# Substitutions in a minibinder against the oxidoreductase YwqN

The target was YwqN, an NAD(P)H-dependent, FMN-containing oxidoreductase from Gammaproteobacteria.

Target sequence: MKIAVVLGTSKTDGSTRDLISQFVDQTQAKVFDLLDYKLSYYDSFHENRNDDFIPLIRMLNRYDHIVFASPVYWYAMSAQLKVFFDRLSDLLTIEKSLGRKLEGKEISVLATGYGQELPECFIEPFKLTADYMNLVFRGFGYLPVDEDEDLARVHAIAQWFSESICHESVD

Starting binder sequence: QEVLEEKAKKVVEEMKRFFKNMGKEPKNKEEFLNLLKKKLARSFLDHYLKKEGVTEEEFLKAV

Backbone model:
């Protein structure tokens, strides 16, 4: 199974990046850091159609499973990831055939945050988007960040999550 | 005795939170104990038992 990570976070967010680093060490997933791509806000006239969004989607089509990685910011996905999600509307309008090629792919979510538990409202947009676009939502993992957190916890969560998405399809 | 009981309960809560945060929230004690049979759950449990100075026997009493 080929795994991609779409990483939507700020340059200085160490927690999400550390979690993803551990996940990559275990899965050899390819990371697509959204900060490396020229992605502008959704435009209903599609005047930004020649930025990096469409090429990024073509690259993601090479993968069987896409992990969306984001901190929890104000109960929701990061601004970086939200821009990517808004741009999915291009796949329903000007790039319909490219959007249909995503159908049947699996998605899951890795999140970090200061709360002890992931807010339910954080995950719902991912589930609903997956349903609408005919993607298979495989689940989520959440790393609560606190002052006493060490790398052993980060490693354990990354390892559990990687085995869950790799083995649950066989179960 | 009371301090150890509190620490054991803390480990139980950490494991419950770990499973919830992975979308695997057990519905009852039996499901919780079954999840603990997985190799990775055992590794994570062993880490917290060592950190809190709690034996597996004390942990199981708190479940």
């Amino acid at each position: 199974m080929k795994i991609a990570v779409v990483l939507g976070t700020s340059k200085t967010d160490g927690s999400t990046r550390d979690l993803i680093s551990q996940f990559v060490d275990q899965t050899q997933a390819k990371v697509f850091d959204l900060l490396d791509y020229k992605l502008s806000y959704y435009d209903s006239f599609h005047e930004n159609r020649n930025d990096d969004f469409i090429p990024l989607i073509r690259m993601l089509n090479r993968y069987d499973h896409i992990v969306f990685a984001s901190p929890v910011y104000w109960y929701a996905m990061s601004a970086q990831l939200k821009v990517f999600f808004d741009r999915l509307s291009d796949l329903l309008t000007i790039e319909k055939s490219l959007g249909r090629k995503l159908e049947g792919k699996e998605i899951s979510v890795l999140a970090t945050g200061y709360g002890q538990e992931l807010p339910e409202c954080f995950i719902e947009p991912f589930k609903l988007t997956a349903d609408y676009m005919n993607l298979v939502f495989r689940g989520f993992g959440y790393l609560p960040v606190d002052e006493d957190e060490d790398l052993a916890r980060v490693h354990a969560i990354a390892q559990w999550f990687s085995e869950s998405i790799c083995h649950e399809s066989v179960d | 005795q009371e301090v150890l009981e509190e620490k054991a309960k803390k480990v139980v809560e950490e494991m419950k939170r770990f499973f919830k945060n992975m979308g695997k929230e057990p519905k009852n004690k039996e499901e919780f104990l079954n999840l603990l049979k997985k190799k990775l759950a055992r590794s994570f449990l062993d880490h917290y038992l060592k950190k809190e100075g709690v034996t597996e026997e004390e942990f199981l009493k708190a479940v």

Every structure and every change in binding described here was predicted by computer, and none was measured at the bench.

## Round 1: F18M

We began in the binder's first helix, where Phe18 became a flexible methionine. The starting design, our first template, had no reliable placement on the target, so its residues had no contacts we could assign.

The modelled interaction stayed about the same. The placement remained uncertain, and the template was kept.

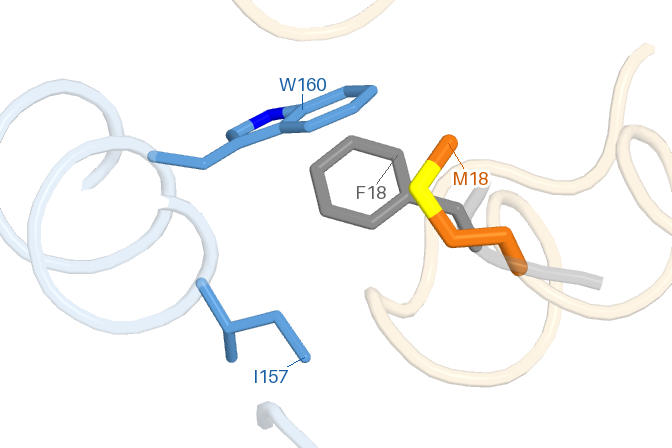
F18M near target Ile157 and Trp160, with the old side chain in gray, the new one in orange and the target's residues in blue. These views use one predicted model apiece and draw its polar contacts as dashes; the discussion ignores those that don't recur across predictions.

## Round 2: K24R

Next, Lys24, in the loop after that helix and with no known partner, became arginine.

This made little difference to the modelled interaction. Arg24 kept the positive charge and only grazed the target's Ser164, probably too light a touch to matter.

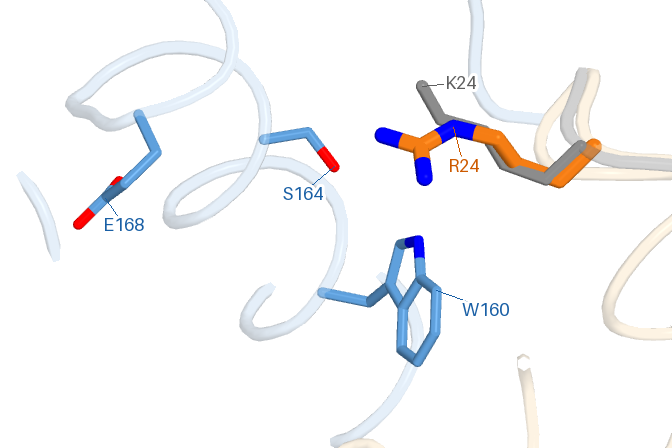
K24R with target Trp160, Ser164 and Glu168.

## Round 3: R17K/L40I

Here two conservative substitutions came together, at Arg17 in the binder's first helix and Leu40 in its third. Neither had a defined contact.

Again the modelled interaction held level. The chemistry had hardly changed, and the binder still had no settled position.

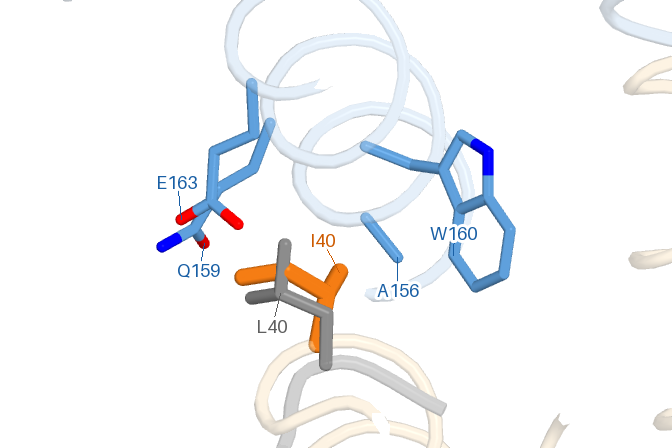
L40I with target Ala156, Gln159, Trp160 and Glu163.

## Round 4: L40N/K51Y

Binder Leu40 now became a polar asparagine, while Lys51, further along the third helix, became tyrosine. Their original partners were unknown.

The modelled interaction was essentially unchanged. Asn40 lay against the target's Gln159, Trp160 and Glu163 and hydrogen-bonded to Glu163, while Tyr51 found no lasting partner. Those contacts brought no net gain, so the template stayed.

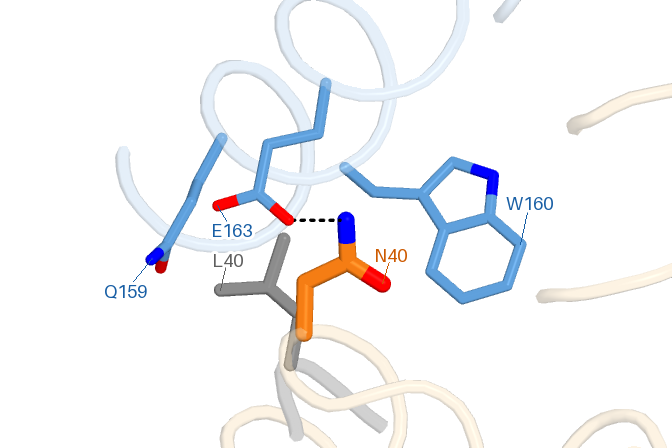
L40N with target Gln159, Trp160 and Glu163.

## Round 5: Y48F

This substitution removed the hydroxyl from Tyr48, a residue in the binder's third helix with no assignable contacts.

We saw no real shift in the modelled interaction, and no trustworthy binding geometry emerged.

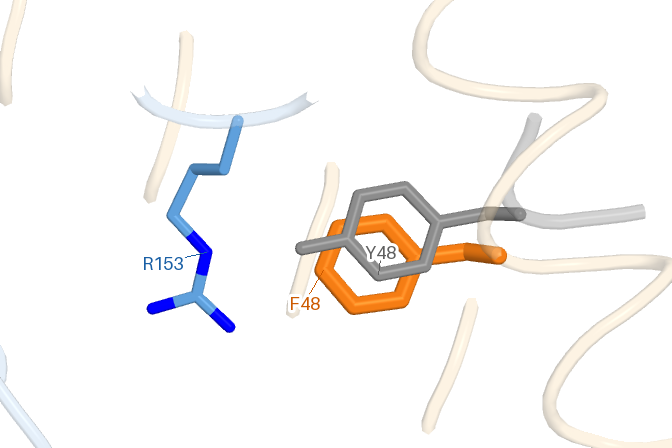
Y48F with target Arg153.

## Round 6: M22E

Met22, late in the binder's first helix and likewise without established contacts, became a negatively charged glutamate.

The modelled interaction got weaker, and the substitution was dropped. With the placement still uncertain, contacts could not explain the loss, although a charge may have been unwelcome where a nonpolar side chain had been.

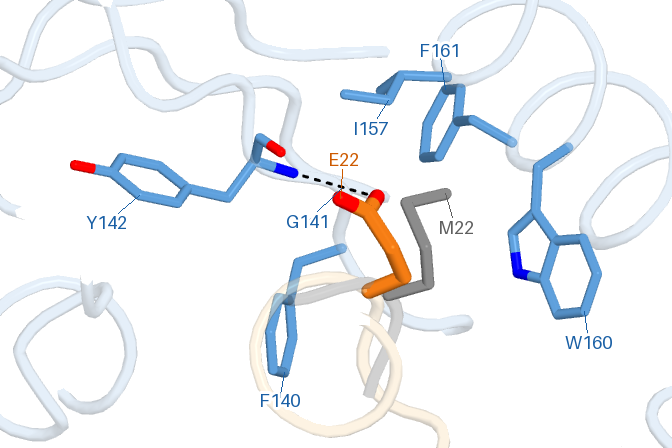
M22E with target Phe140, Tyr142, Ile157, Trp160 and Phe161.

## Round 7: K38R

Lys38, in the loop before the binder's third helix, became arginine. The lysine had no identifiable partner.

The modelled interaction neither strengthened nor weakened appreciably. Arg38 did rest on the target's Trp160 and form a salt bridge with Glu168, but that was apparently not enough, and the template stood.

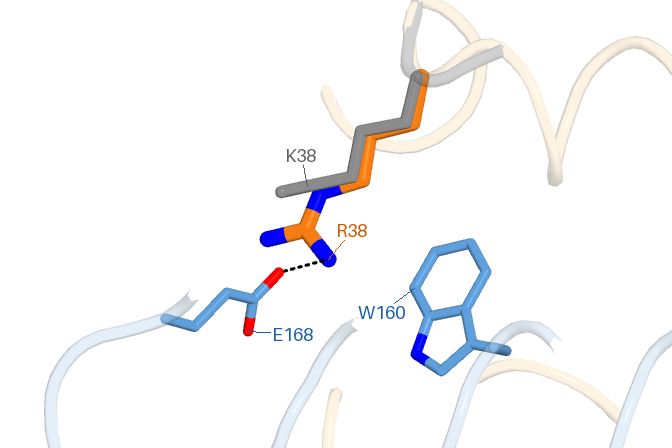
K38R with target Trp160 and Glu168.

## Round 8: L40F/F44N

In the binder's third helix, position 40 gained an aromatic ring and position 44 lost one. Neither Leu40 nor Phe44 had known contacts.

Together they left the modelled interaction about where it was. Phe40 leaned on the target's Gln159, Trp160 and Glu163, whereas Asn44 just brushed Arg153 and Ala156. A gain at one site could have masked a loss at the other.

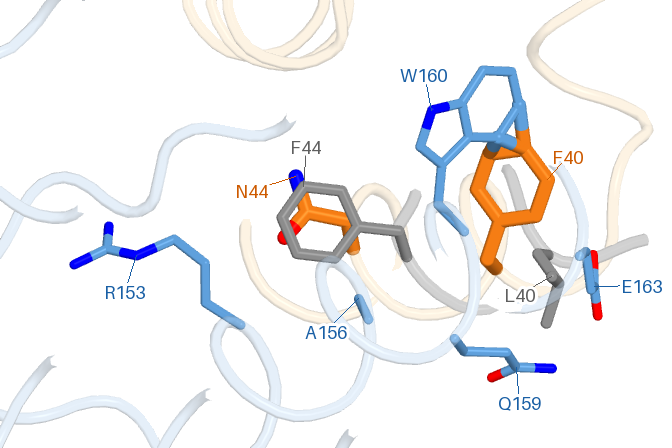
L40F/F44N with target Arg153, Ala156, Gln159, Trp160 and Glu163.

## Round 9: F18W/N21K

Back in the binder's first helix, Phe18 became a bulkier tryptophan and Asn21 a long, charged lysine. Both original residues still lacked defined partners.

A weaker modelled interaction followed, and the pair was discarded. There was no dependable structure to interpret, and either substitution could have been responsible.

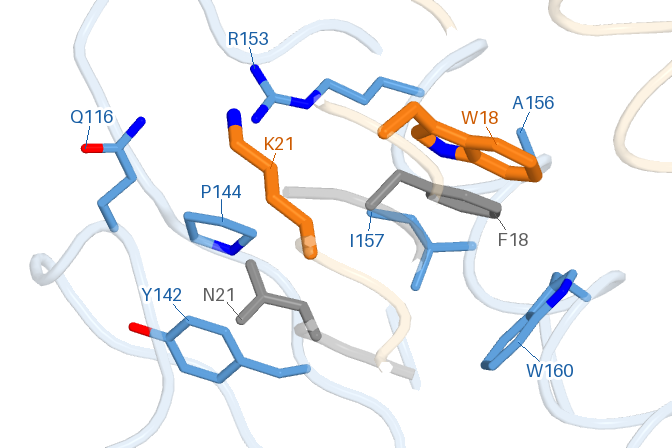
F18W/N21K with target Gln116, Tyr142, Ala156, Ile157 and Trp160.

## Round 10: L40P

Leu40, near the start of the binder's third helix and still without assigned contacts, became proline.

The modelled interaction got stronger, and this design became the template. Pro40 sat against the target's Gln159, Trp160 and Glu163. Asparagine and phenylalanine had reached those same residues without a gain, though each came with a second substitution, so the contacts alone did not explain the result. Proline restricts the backbone and often suits a helix's first turn. It may have steadied this corner in a shape that fitted the target.

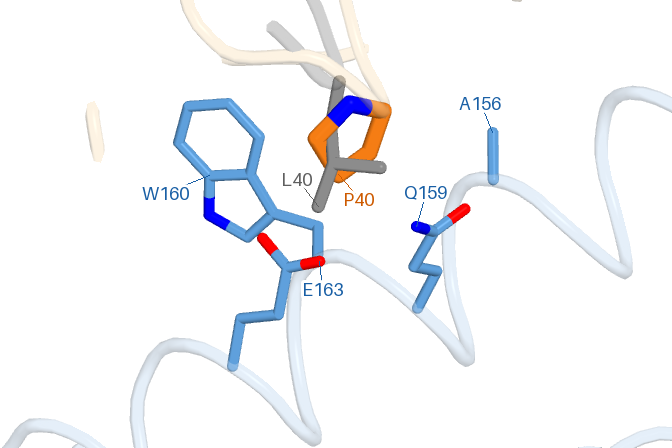
L40P with target Ala156, Gln159, Trp160 and Glu163.

## Round 11: K38R

The arginine substitution at binder position 38 came up again, now alongside Pro40. In this template, Lys38 lay against the target's Trp160.

This time the modelled interaction strengthened, and Arg38 was carried forward. It kept the Trp160 contact, reached the target's Val170 and hydrogen-bonded to Ser164. Arginine's flat, charged end can lie against an aromatic ring while donating hydrogen bonds. The contrast with round 7 suggested that this paid off only once Pro40 had helped to seat the binder.

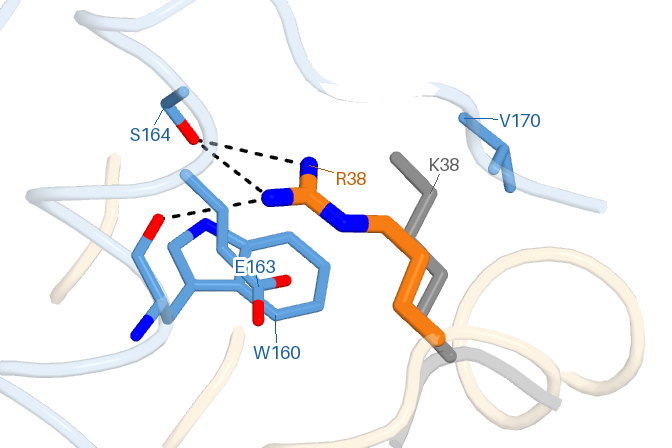
K38R with target Trp160, Glu163, Ser164 and Val170.

## Round 12: F18Y

Binder Phe18 nestled against the target's Ala156, Ile157 and Trp160, a nonpolar patch on a helix. Tyrosine added a hydroxyl to its ring.

The modelled interaction weakened, so Phe18 stayed. Yet Tyr18 kept those neighbours and hydrogen-bonded to the backbone of Ala156. Elsewhere, binder Lys24 met target Trp160, and binder Lys51 paired with target Asp150. So added contacts did not guarantee a gain. Perhaps the patch had little room for anything larger than phenylalanine, which would also fit the earlier results with methionine and tryptophan.

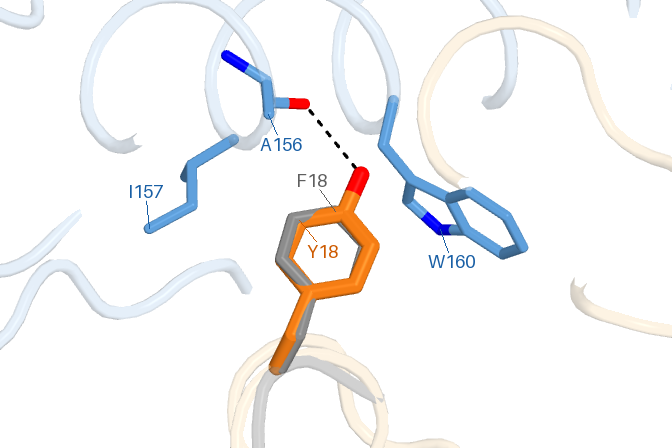
F18Y with target Ala156, Ile157 and Trp160.

## Round 13: M22L/F44Y

Binder Met22, which touched the target's Gly141, Ile157 and Trp160, became leucine. Binder Phe44, which covered the target's Ala152, Arg153 and Ala156, became tyrosine.

With this pair the modelled interaction grew stronger, and both entered the template. Leu22 retained only the Trp160 contact but stayed nonpolar, unlike the glutamate of round 6. Tyr44 preserved the ring's contacts and added a hydrogen bond to Arg153. That bond may have helped, as may leucine's more compact shape, but we could not divide the credit.

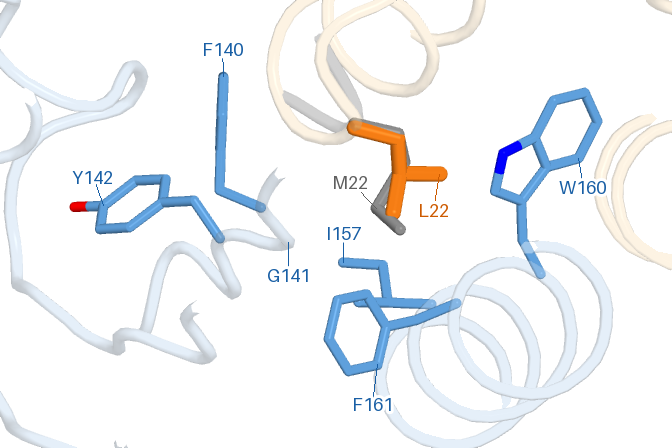
M22L with target Phe140, Gly141, Tyr142, Ile157, Trp160 and Phe161.

## Round 14: E14M/N21D

Binder Glu14, which formed a salt bridge with the target's Arg153, became methionine, and binder Asn21 became aspartate. Asn21 had hydrogen-bonded to the backbone of target Gln116, and it lay against the strand residue Tyr142, to which it was also bonded backbone to backbone.

The modelled interaction became far weaker, and the pair was rejected. The binder no longer had a reliable placement. Methionine could not make the salt bridge, while aspartate lacked asparagine's hydrogen-bond donor and may have been repelled by the target's nearby Glu117. Either change, or both, could have caused the drop.

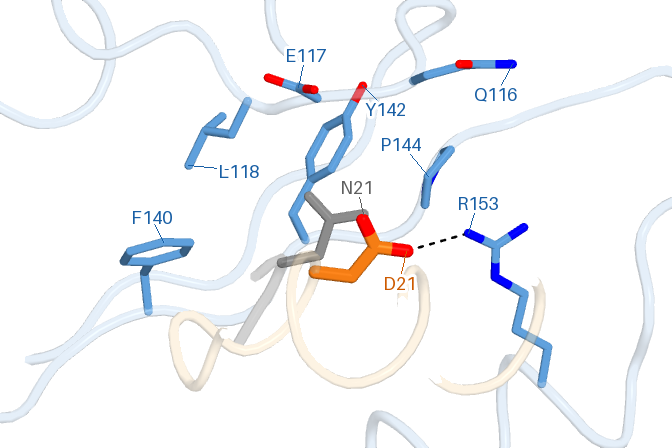
N21D with target Gln116, Glu117, Tyr142 and Arg153.

## Round 15: Y48L

Tyr48, in the binder's third helix, had no consistent contact with the target. It became a smaller leucine.

Out came a stronger modelled interaction, and Leu48 joined the template. It only skimmed the target's Asp150, but the neighbouring binder residue His47 now settled against that aspartate. The benefit was probably indirect: removing a bulky ring, which the phenylalanine of round 5 had retained, may have let the helix sit closer.

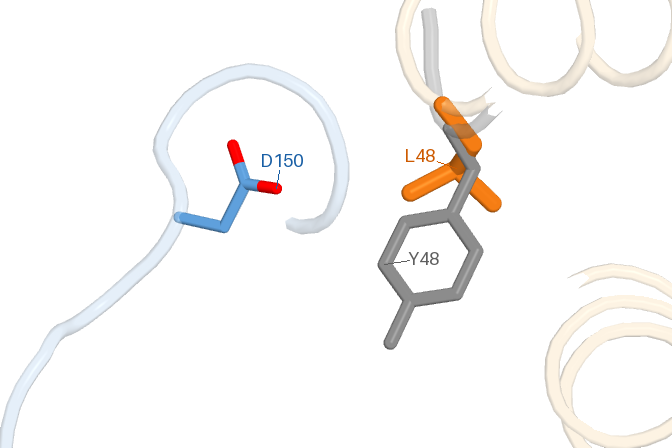
Y48L with target Asp150.

## Round 16: E31H

Glu31, in the binder's second helix, had no regular partner on the target. It became histidine.

The modelled interaction was much as before, and Glu31 was retained. His31 touched the target's terminal Asp171, but binder Arg38 lost a salt bridge with target Glu168 that was present in the template. The two effects may have cancelled.

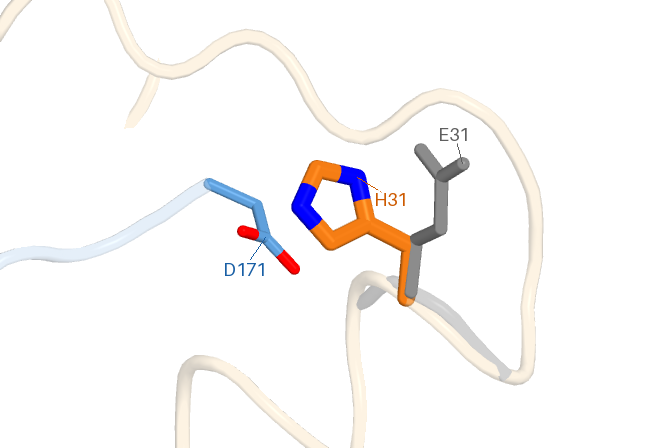
E31H with target Asp171.

## The resulting design and its interface

The best design came from round 15 and carried M22L/K38R/L40P/F44Y/Y48L. Its modelled interaction was far stronger than that of the starting design, and its interface was predicted with confidence.

Final binder sequence: QEVLEEKAKKVVEEMKRFFKNLGKEPKNKEEFLNLLKRKPARSYLDHLLKKEGVTEEEFLKAV

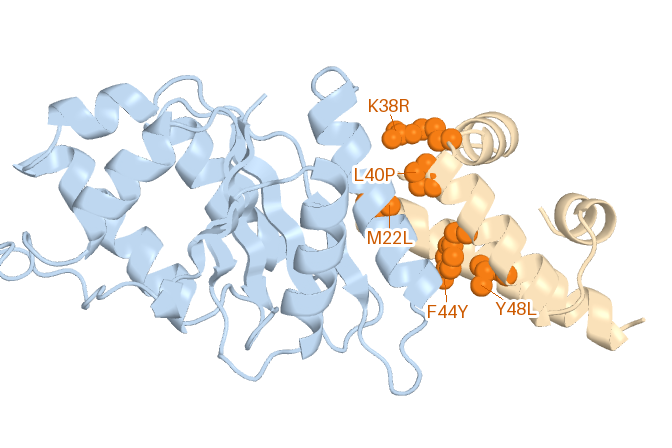
The whole final complex, with the target in pale blue, the binder in pale orange and the side chains that differ from the start as orange spheres.

So what did this target want? The predictions favored enclosing its Trp160, which was surrounded by the binder's Phe18, Phe19, Leu22, Lys24, Leu35, Arg38, Pro40 and Ala41. That meant mostly nonpolar surfaces, with phenylalanine at 18, an uncharged side chain at 22 and proline at 40. With the proline in place, arginine was preferred at 38, where it finally paired with target Glu168.

Further along the same target helix, the favored design laid an aromatic ring at binder position 44 over Ala152, Arg153 and Ala156, although the Tyr44 hydrogen bond was absent from the final model. At position 48, leucine was preferred to tyrosine.

Around the edge, the favored design matched polar groups. Binder Glu14 paired with target Arg153, Lys20 with Glu117, and His47 and Lys51 with Asp150, while binder Asn21 held the target's backbone at Gln116 and Tyr142. None of these was tested alone.

Finally, the predictions argued against tyrosine at 18 and glutamate at 22, and against the pairs F18W/N21K and, above all, E14M/N21D.